# Mutating a minibinder against a winged helix-turn-helix regulator

The target was a winged helix-turn-helix transcriptional regulator from Cytophagales.

Target sequence: MVGQTATRFSACLLFSANALARATTAIGDAAFSRFGLSYSHAYLLSEVAVMPGATPSYLSQQLYLTPSTVTRLIEKLEQKGLVTRRPDGKNTLVYATEAGQALVPAITDAWQQNWDTFKGLLGDEEALKLTERVFKAADALSGKP

Starting binder: SFGFLFEVFGRQWRQRFEYLEEMLEDGDISEETYRRLLRRLERYYREDRRRLMRMYREWLRSQ

Modelled complex:
């Protein structure tokens, strides 16, 4: 639909959503880089710290990630000494180590900084509106509430 | 809107508490372990709620 945009790609939902994802990821990864973590690793660590003994299935649901992605993130955090895994029958239980728990307050501050960056770039009200619309669209397109 | 943030907050915490309760019901954890984890989860909930309320008060002042 050429006549609707400055470029044809800007009017494409698929293109624009991926551009947004890349931009927000870059900002998020910058906020967590001092911990040696991507934003996804930071989200996973925070959830494990809150819910000791969480399974990869639970984490997959909470974080909107595939089980294989969650497993890869857990492996990285375990390699960094921030979580441990404990087998329990057919399940794997995930726990934050003392080092992982100690990072959580700083990660929480980085989340606040990340949000402040979005508000600064987009405006307070627009950042909230966009977050809500994007989340609802993602649910509608995936069939989730 | 800030209403959306309250909605997401409530859903996330409901899911956490429900997951813990399911672990007890499924026999994955003992009642003693459930009570210990529940106390920990409630502490995190209260801390997170205080943080959300601070954000809300700041948002109100900016209106």
């Amino acid at each position: 639909m050429v006549g609707q945009t400055a470029t044809r790609f800007s009017a494409c939902l698929l293109f624009s959503a991926n551009a947004l994802a890349r931009a927000t990821t870059a900002i998020g990864d910058a906020a967590f880089s001092r911990f040696g973590l991507s934003y996804s690793h930071a989200y996973l660590l925070s959830e494990v710290a809150v819910m000791p003994g969480a399974t990869p299935s639970y984490l997959s649901q909470q974080l909107y990630l595939t089980p294989s992605t969650v497993t890869r993130l857990i492996e990285k955090l375990e390699q960094k000494g921030l979580v441990t895994r404990r087998p329990d029958g057919k399940n794997t239980l995930v726990y934050a180590t003392e080092a992982g728990q100690a990072l959580v307050p700083a990660i929480t501050d980085a989340w606040q900084q990340n949000w402040d960056t979005f508000k600064g770039l987009l405006g307070d009200e627009e950042a909230l509106k966009l977050t809500e619309r994007v989340f609802k669209a993602a649910d509608a397109l995936s069939g989730k509430p | 809107s800030f209403g959306f943030l309250f909605e997401v907050f409530g859903r996330q915490w409901r899911q956490r508490f429900e997951y813990l309760e399911e672990m007890l019901e499924d026999g994955d954890i003992s009642e003693e372990t459930y009570r210990r984890l529940l106390r920990r989860l409630e502490r995190y909930y209260r801390e997170d709620r205080r943080r959300l309320m601070r954000m809300y008060r700041e948002w109100l002042r900016s209106q």

All structures and binding outcomes here were predicted by a model, and none was measured experimentally.

## Step 1: glutamine in place of Phe4

The binder's Phe4, in its first helix, rested against target residues Thr131, Glu132 and Phe135. With glutamine there, the design was far less likely to bind, by the model. It could no longer be placed reliably on the target, probably because a flexible amide cannot replace the ring's broad packing surface.

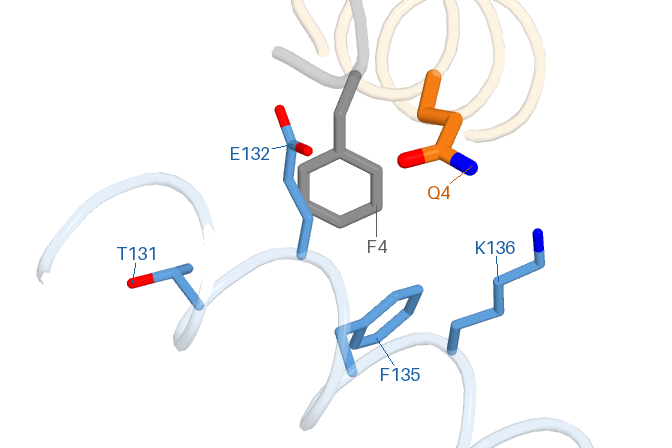
Glutamine (orange) in place of Phe4 (gray), with target Thr131, Glu132, Phe135 and Lys136 (blue). Here and below, any dashes link polar atoms that lie close in one sampled model; the discussion ignores those that don't recur across predictions.

## Step 2: valine in place of Tyr44

On the binder's second helix, Tyr44 touched the target's Ala49 and Val50 and hydrogen-bonded to its Gln101. Valine left the predicted likelihood of binding about the same and was not kept. It only grazed Val50, suggesting that the tyrosine's contacts were dispensable.

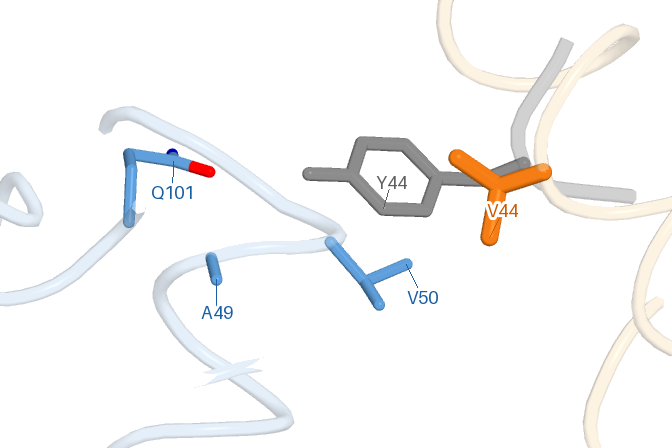
Valine in place of Tyr44, with target Ala49, Val50 and Gln101.

## Step 3: phenylalanine in place of Tyr19

The binder's Tyr19, in the first helix, lay against target Met51 and Tyr58 and hydrogen-bonded to Thr55. The model found binding about as likely with phenylalanine, so the baseline stood. The ring kept its packing and added target Ala54, so the hydrogen bond apparently mattered little.

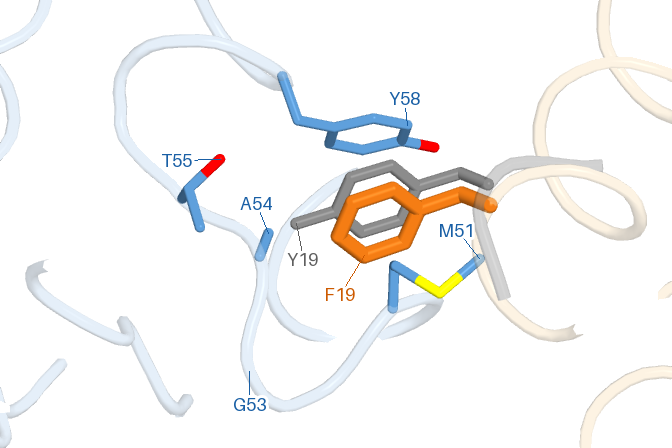
Phenylalanine in place of Tyr19, with target Met51, Ala54, Thr55 and Tyr58.

## Step 4: histidine in place of Ser1

Ser1, at the binder's tip, hydrogen-bonded to target Glu132. Histidine made no real difference to the modelled chance of binding, and serine stayed. New packing against target Glu125, Leu128 and Lys129 may have offset the lost hydrogen bonding.

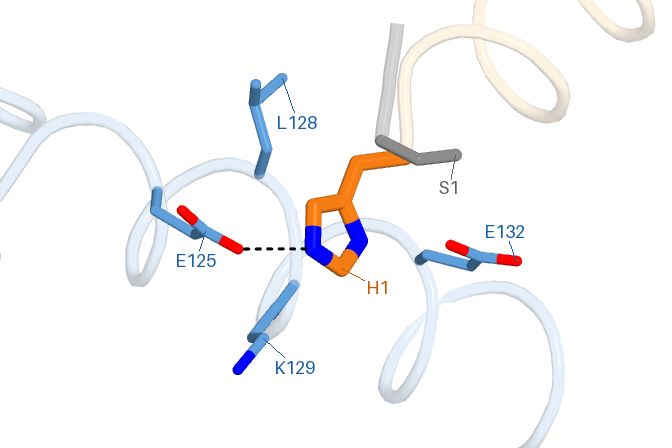
Histidine in place of Ser1, with target Glu125, Leu128, Lys129 and Glu132.

## Step 5: glutamine in place of Met23

Met23, in the binder's first helix, only brushed target Gly53. Glutamine made the design more likely to bind, by the model, and this became the baseline. It formed no lasting target contact, though a polar side chain may suit this peripheral position better.

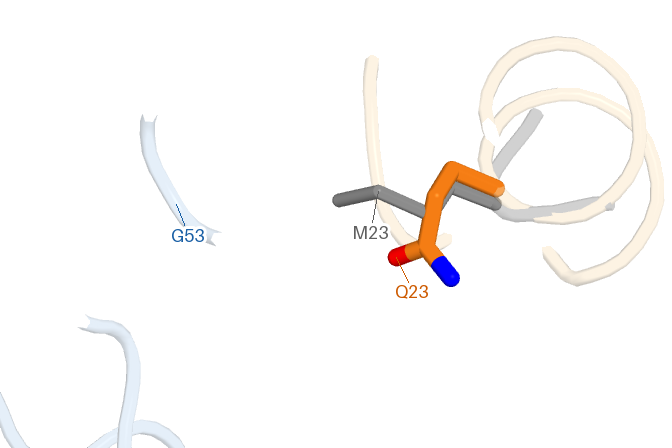
Glutamine in place of Met23, with target Gly53.

## Step 6: glutamine in place of Phe2 and Arg16, asparagine in place of Met55

The binder's Phe2 grazed target Leu128, and its Met55 leaned on target Trp115. Its Arg16 formed a salt bridge with target Glu47 and lay across Val50 and Met51. Predicted binding became far less likely, and the mutations were dropped. No dependable bound structure emerged. Losing the salt bridge is a plausible cause, but no mutation was tested alone.

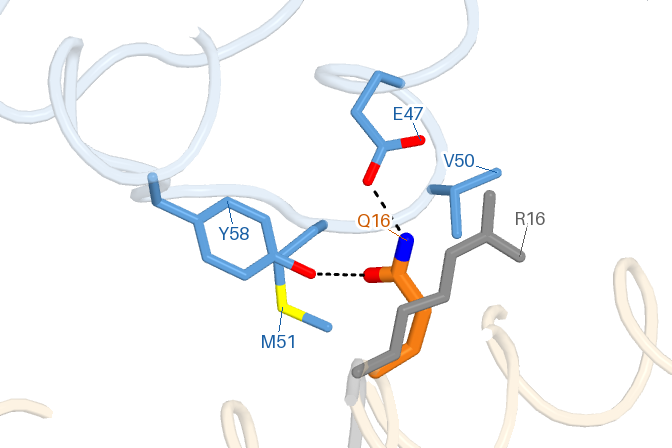
Glutamine in place of Arg16, with target Glu47, Val50, Met51 and Tyr58.

## Step 7: arginine in place of Leu5

Leu5, in the binder's first helix, touched target Leu128. The arginine variant was about as likely to bind, by the model, and was set aside. It contacted target Leu128 and Trp115, its long hydrocarbon stem presumably standing in for leucine.

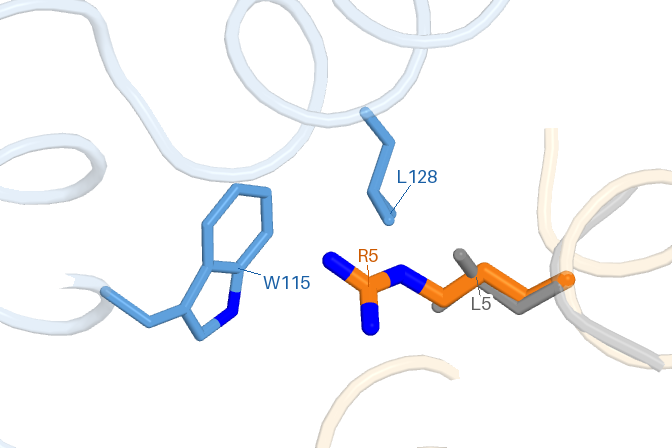
Arginine in place of Leu5, with target Trp115 and Leu128.

## Step 8: histidine in place of Arg16, phenylalanine in place of Tyr19, glycine in place of Arg40

The binder's Arg16 paired with target Glu47, and its Tyr19 met target Met51 and Tyr58. Its Arg40 hydrogen-bonded to the target's Ala49 backbone and touched Pro52. The model judged this variant less likely to bind than the baseline. His16 traded the salt bridge for a hydrogen bond to Tyr58, Phe19 kept its packing, and Gly40 lost contact. Since Phe19 alone had been neutral, losing one or both arginines probably did the harm.

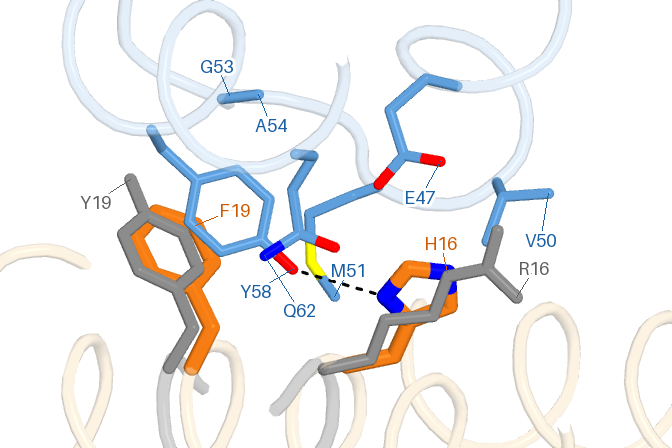
Histidine in place of Arg16 and phenylalanine in place of Tyr19, with target Glu47, Met51 and Tyr58.

## Step 9: arginine in place of Leu37

Leu37, on the binder's second helix, scarcely reached target Pro52. With arginine, binding was more likely in the prediction, and the mutation was carried forward. Arg37 lay against Pro52 and hydrogen-bonded to its backbone, probably helping by offering a donor that leucine's side chain lacks.

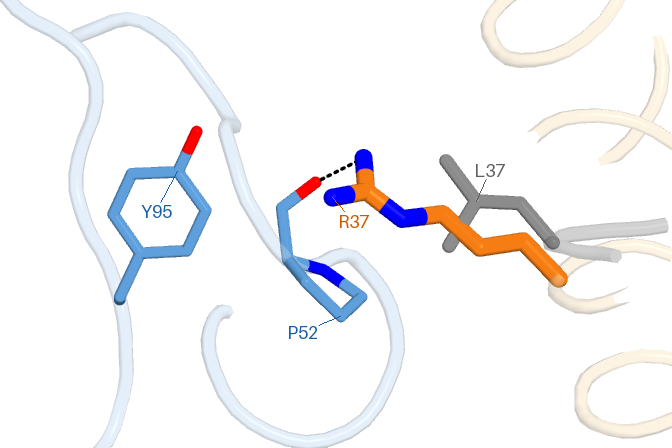
Arginine in place of Leu37, with target Pro52 and Tyr95.

## Step 10: isoleucine in place of Phe2, methionine in place of Phe4, phenylalanine in place of Arg37

In the baseline binder, Phe2 touched target Leu128, Phe4 covered target Glu132, Phe135 and Lys136, and Arg37 held target Pro52. The mutant was far less likely to bind, by the model, which found no trustworthy placement for it. Losing the Phe4 ring would fit step 1, although the other mutations could share the blame.

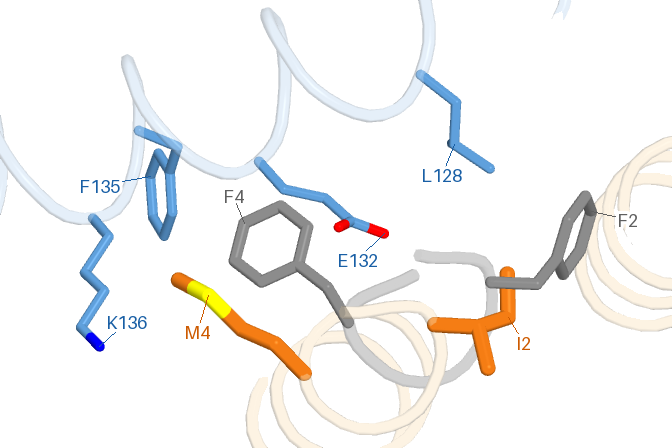
Methionine in place of Phe4 and isoleucine in place of Phe2, with target Leu128, Glu132, Phe135 and Lys136.

## Step 11: lysine in place of Leu41, methionine in place of Gln63

The binder's second-helix Leu41 sat against target Met51, while its terminal Gln63 skimmed target Glu125. The computed likelihood of binding fell sharply. Lys41 left Met51 to hydrogen-bond to the target's Val50 backbone, Met63 found no stable partner, and binder Tyr19 and Arg40 lost hydrogen bonds to the target backbone. A charge on this hydrophobic patch is the likelier culprit, though it was not isolated.

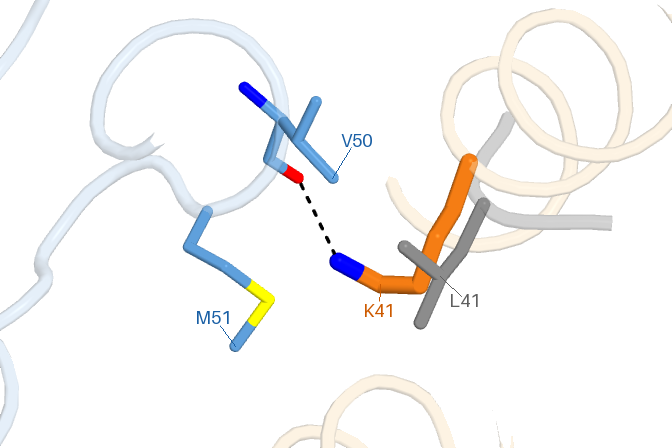
Lysine in place of Leu41, with target Val50 and Met51.

## Step 12: histidine in place of Phe4

The binder's Phe4 still covered target Glu132, Phe135 and Lys136. By the model, histidine made binding less likely, so phenylalanine remained. Histidine touched the same residues, suggesting that a flat ring preserved the fit but a larger, less polar one served better.

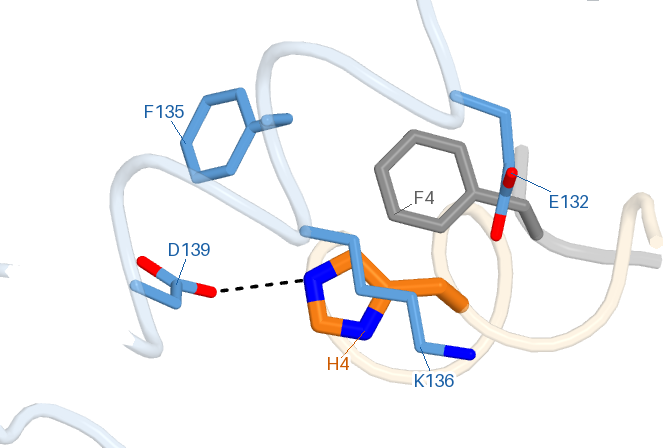
Histidine in place of Phe4, with target Glu132, Phe135 and Lys136.

## Step 13: arginine in place of Ser62

Ser62, ending the binder's second helix, lightly touched target Asp124. Arginine left the design about as likely to bind in the model and was not adopted. It formed a salt bridge with Asp124, but repulsion from nearby target Lys119 may have cancelled the benefit.

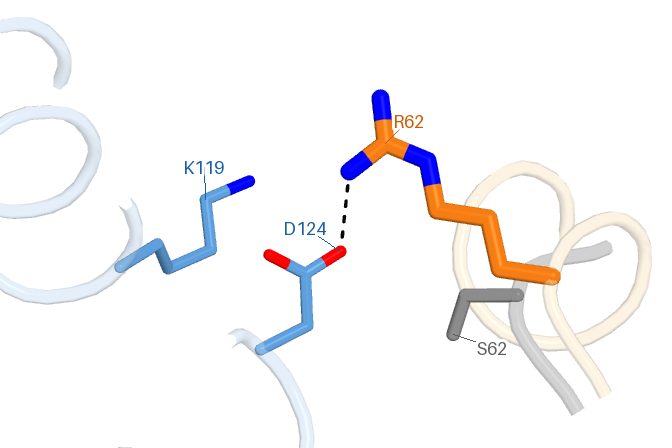
Arginine in place of Ser62, with target Lys119 and Asp124.

## Step 14: threonine in place of Asp28, glutamine in place of Met55

Asp28, in the binder's connecting loop, sat near the likewise negative target Asp88, and binder Met55 rested on target Trp115. Together the mutations made predicted binding more likely, giving a new baseline. Thr28 settled against target Leu93, while Gln55 brushed target Gln112 and Trp115. Relief of charge repulsion is a reasonable explanation, but neither mutation can be credited alone.

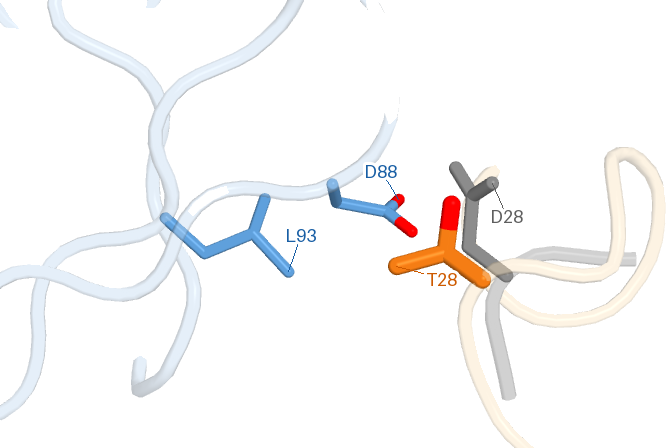
Threonine in place of Asp28, with target Asp88 and Leu93.

## Step 15: glutamate in place of Arg51, arginine in place of Ser62

On the binder's second helix, Arg51 grazed target Thr108 and Ser62 grazed target Asp124. This variant was less likely to bind, by the model, and was discarded. Glu51 had no consistent partner, and Arg62 again paired with Asp124. These contacts do not explain the decline.

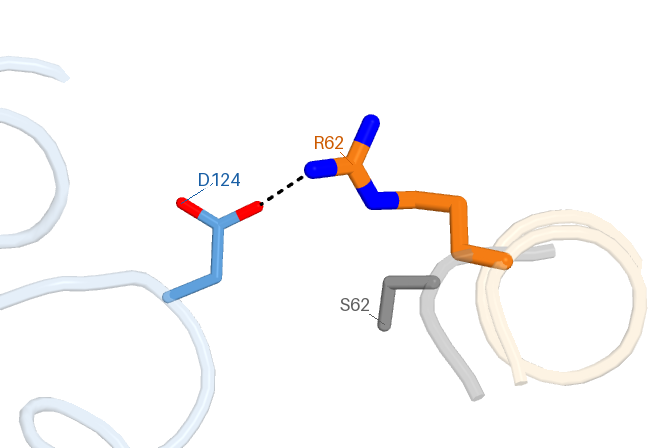
Arginine in place of Ser62, with target Asp124.

## Step 16: arginine in place of Leu5, phenylalanine in place of Tyr19, glutamate in place of Arg51

The binder's Leu5 touched target Leu128, and its Arg51 skimmed target Thr108. Its Tyr19 lay on target Met51, Ala54 and Tyr58 and hydrogen-bonded to the Thr55 backbone. The model found the combination more likely to bind, and all three mutations entered the baseline. Arg5 kept Leu128, Phe19 exchanged the hydrogen bond for packing against Thr55, and Glu51 just reached target Gln112. The contacts offer no clear reason. None of these mutations had brought a gain earlier, so their effects may depend on the surrounding sequence.

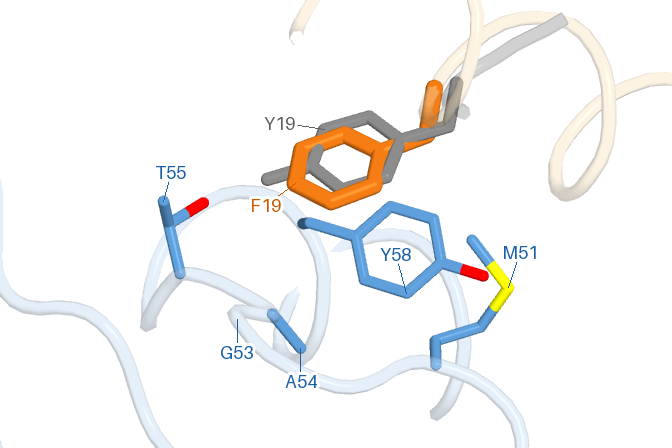
Phenylalanine in place of Tyr19, with target Met51, Ala54, Thr55 and Tyr58.

## Step 17: isoleucine in place of Phe4, alanine in place of Arg5, lysine in place of Arg11

Along the binder's first helix, Phe4 covered target Glu132, Phe135 and Lys136, Arg5 met target Leu128, and Arg11 brushed target Tyr64 and Phe135. Binding became far less likely, by the model, and the baseline held. Ile4 lost Phe135, Ala5 lost Leu128, and Lys11 made only glancing contacts. Thinner packing along this target helix probably contributed, though the mutations cannot be separated.

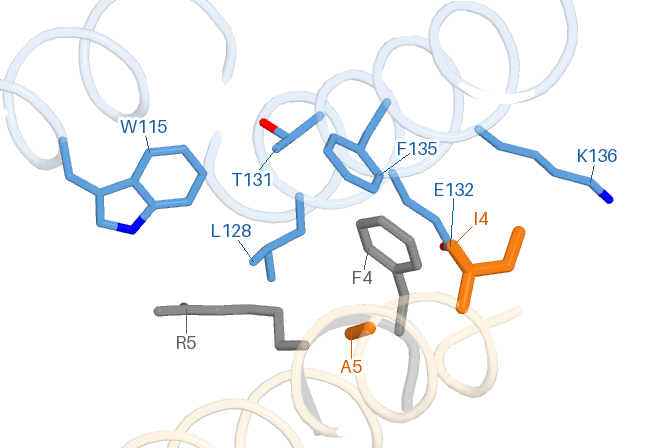
Isoleucine in place of Phe4 and alanine in place of Arg5, with target Leu128, Glu132, Phe135 and Lys136.

## Step 18: arginine in place of Ser62

The binder's Ser62 remained in faint contact with target Asp124. With arginine, the predicted chance of binding was essentially unchanged, and serine was retained. The salt bridge to Asp124 returned, close to target Lys119, and apparently brought no net benefit.

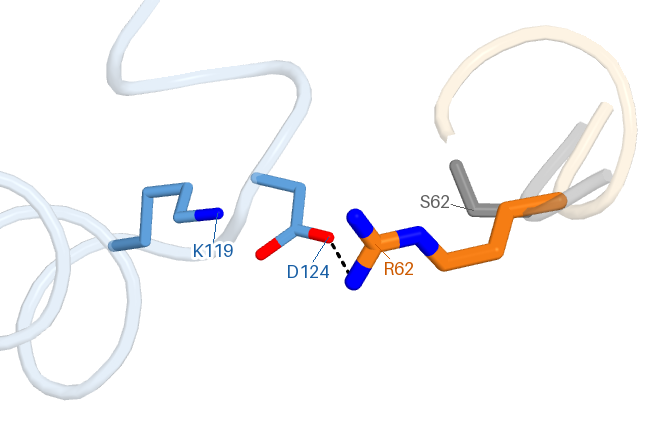
Arginine in place of Ser62, with target Lys119 and Asp124.

## The resulting design and what the target wants

The best design came from step 16: SFGFRFEVFGRQWRQRFEFLEEQLEDGTISEETYRRRLRRLERYYREDRRELMRQYREWLRSQ

It carried Arg5, Phe19, Gln23, Thr28, Arg37, Glu51 and Gln55. By the model, it was far more likely to bind than the starting design, with a confidently predicted interface.

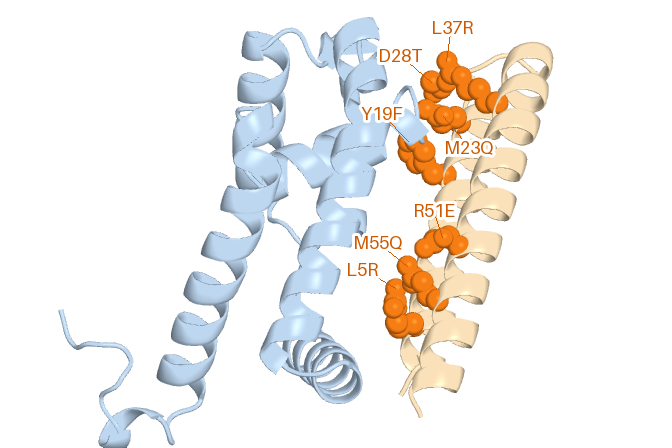
The final complex, with the target pale blue, the binder pale orange and mutated side chains as orange spheres.

The predictions favored a large, nonpolar ring at binder position 4, against target Phe135, and every variant that replaced it fared worse. Leucine or arginine at position 5 could reach target Leu128. Around target Val50 and Met51, they favored an aromatic ring at binder position 19, leucine at 41, and arginine at 16 to pair with target Glu47. Arginines at 37 and 40 supplied hydrogen bonds to the target backbone, as did glutamine at 23 in the final complex. The evidence for positions 16, 40 and 41 came only from combined mutations.

Combined mutations also suggested avoiding an acidic residue at binder position 28, beside target Asp88, and a positive charge at 41. Binder positions 1, 44 and 62 tolerated the substitutions tried, and an extra salt bridge from 62 did not by itself make predicted binding more likely.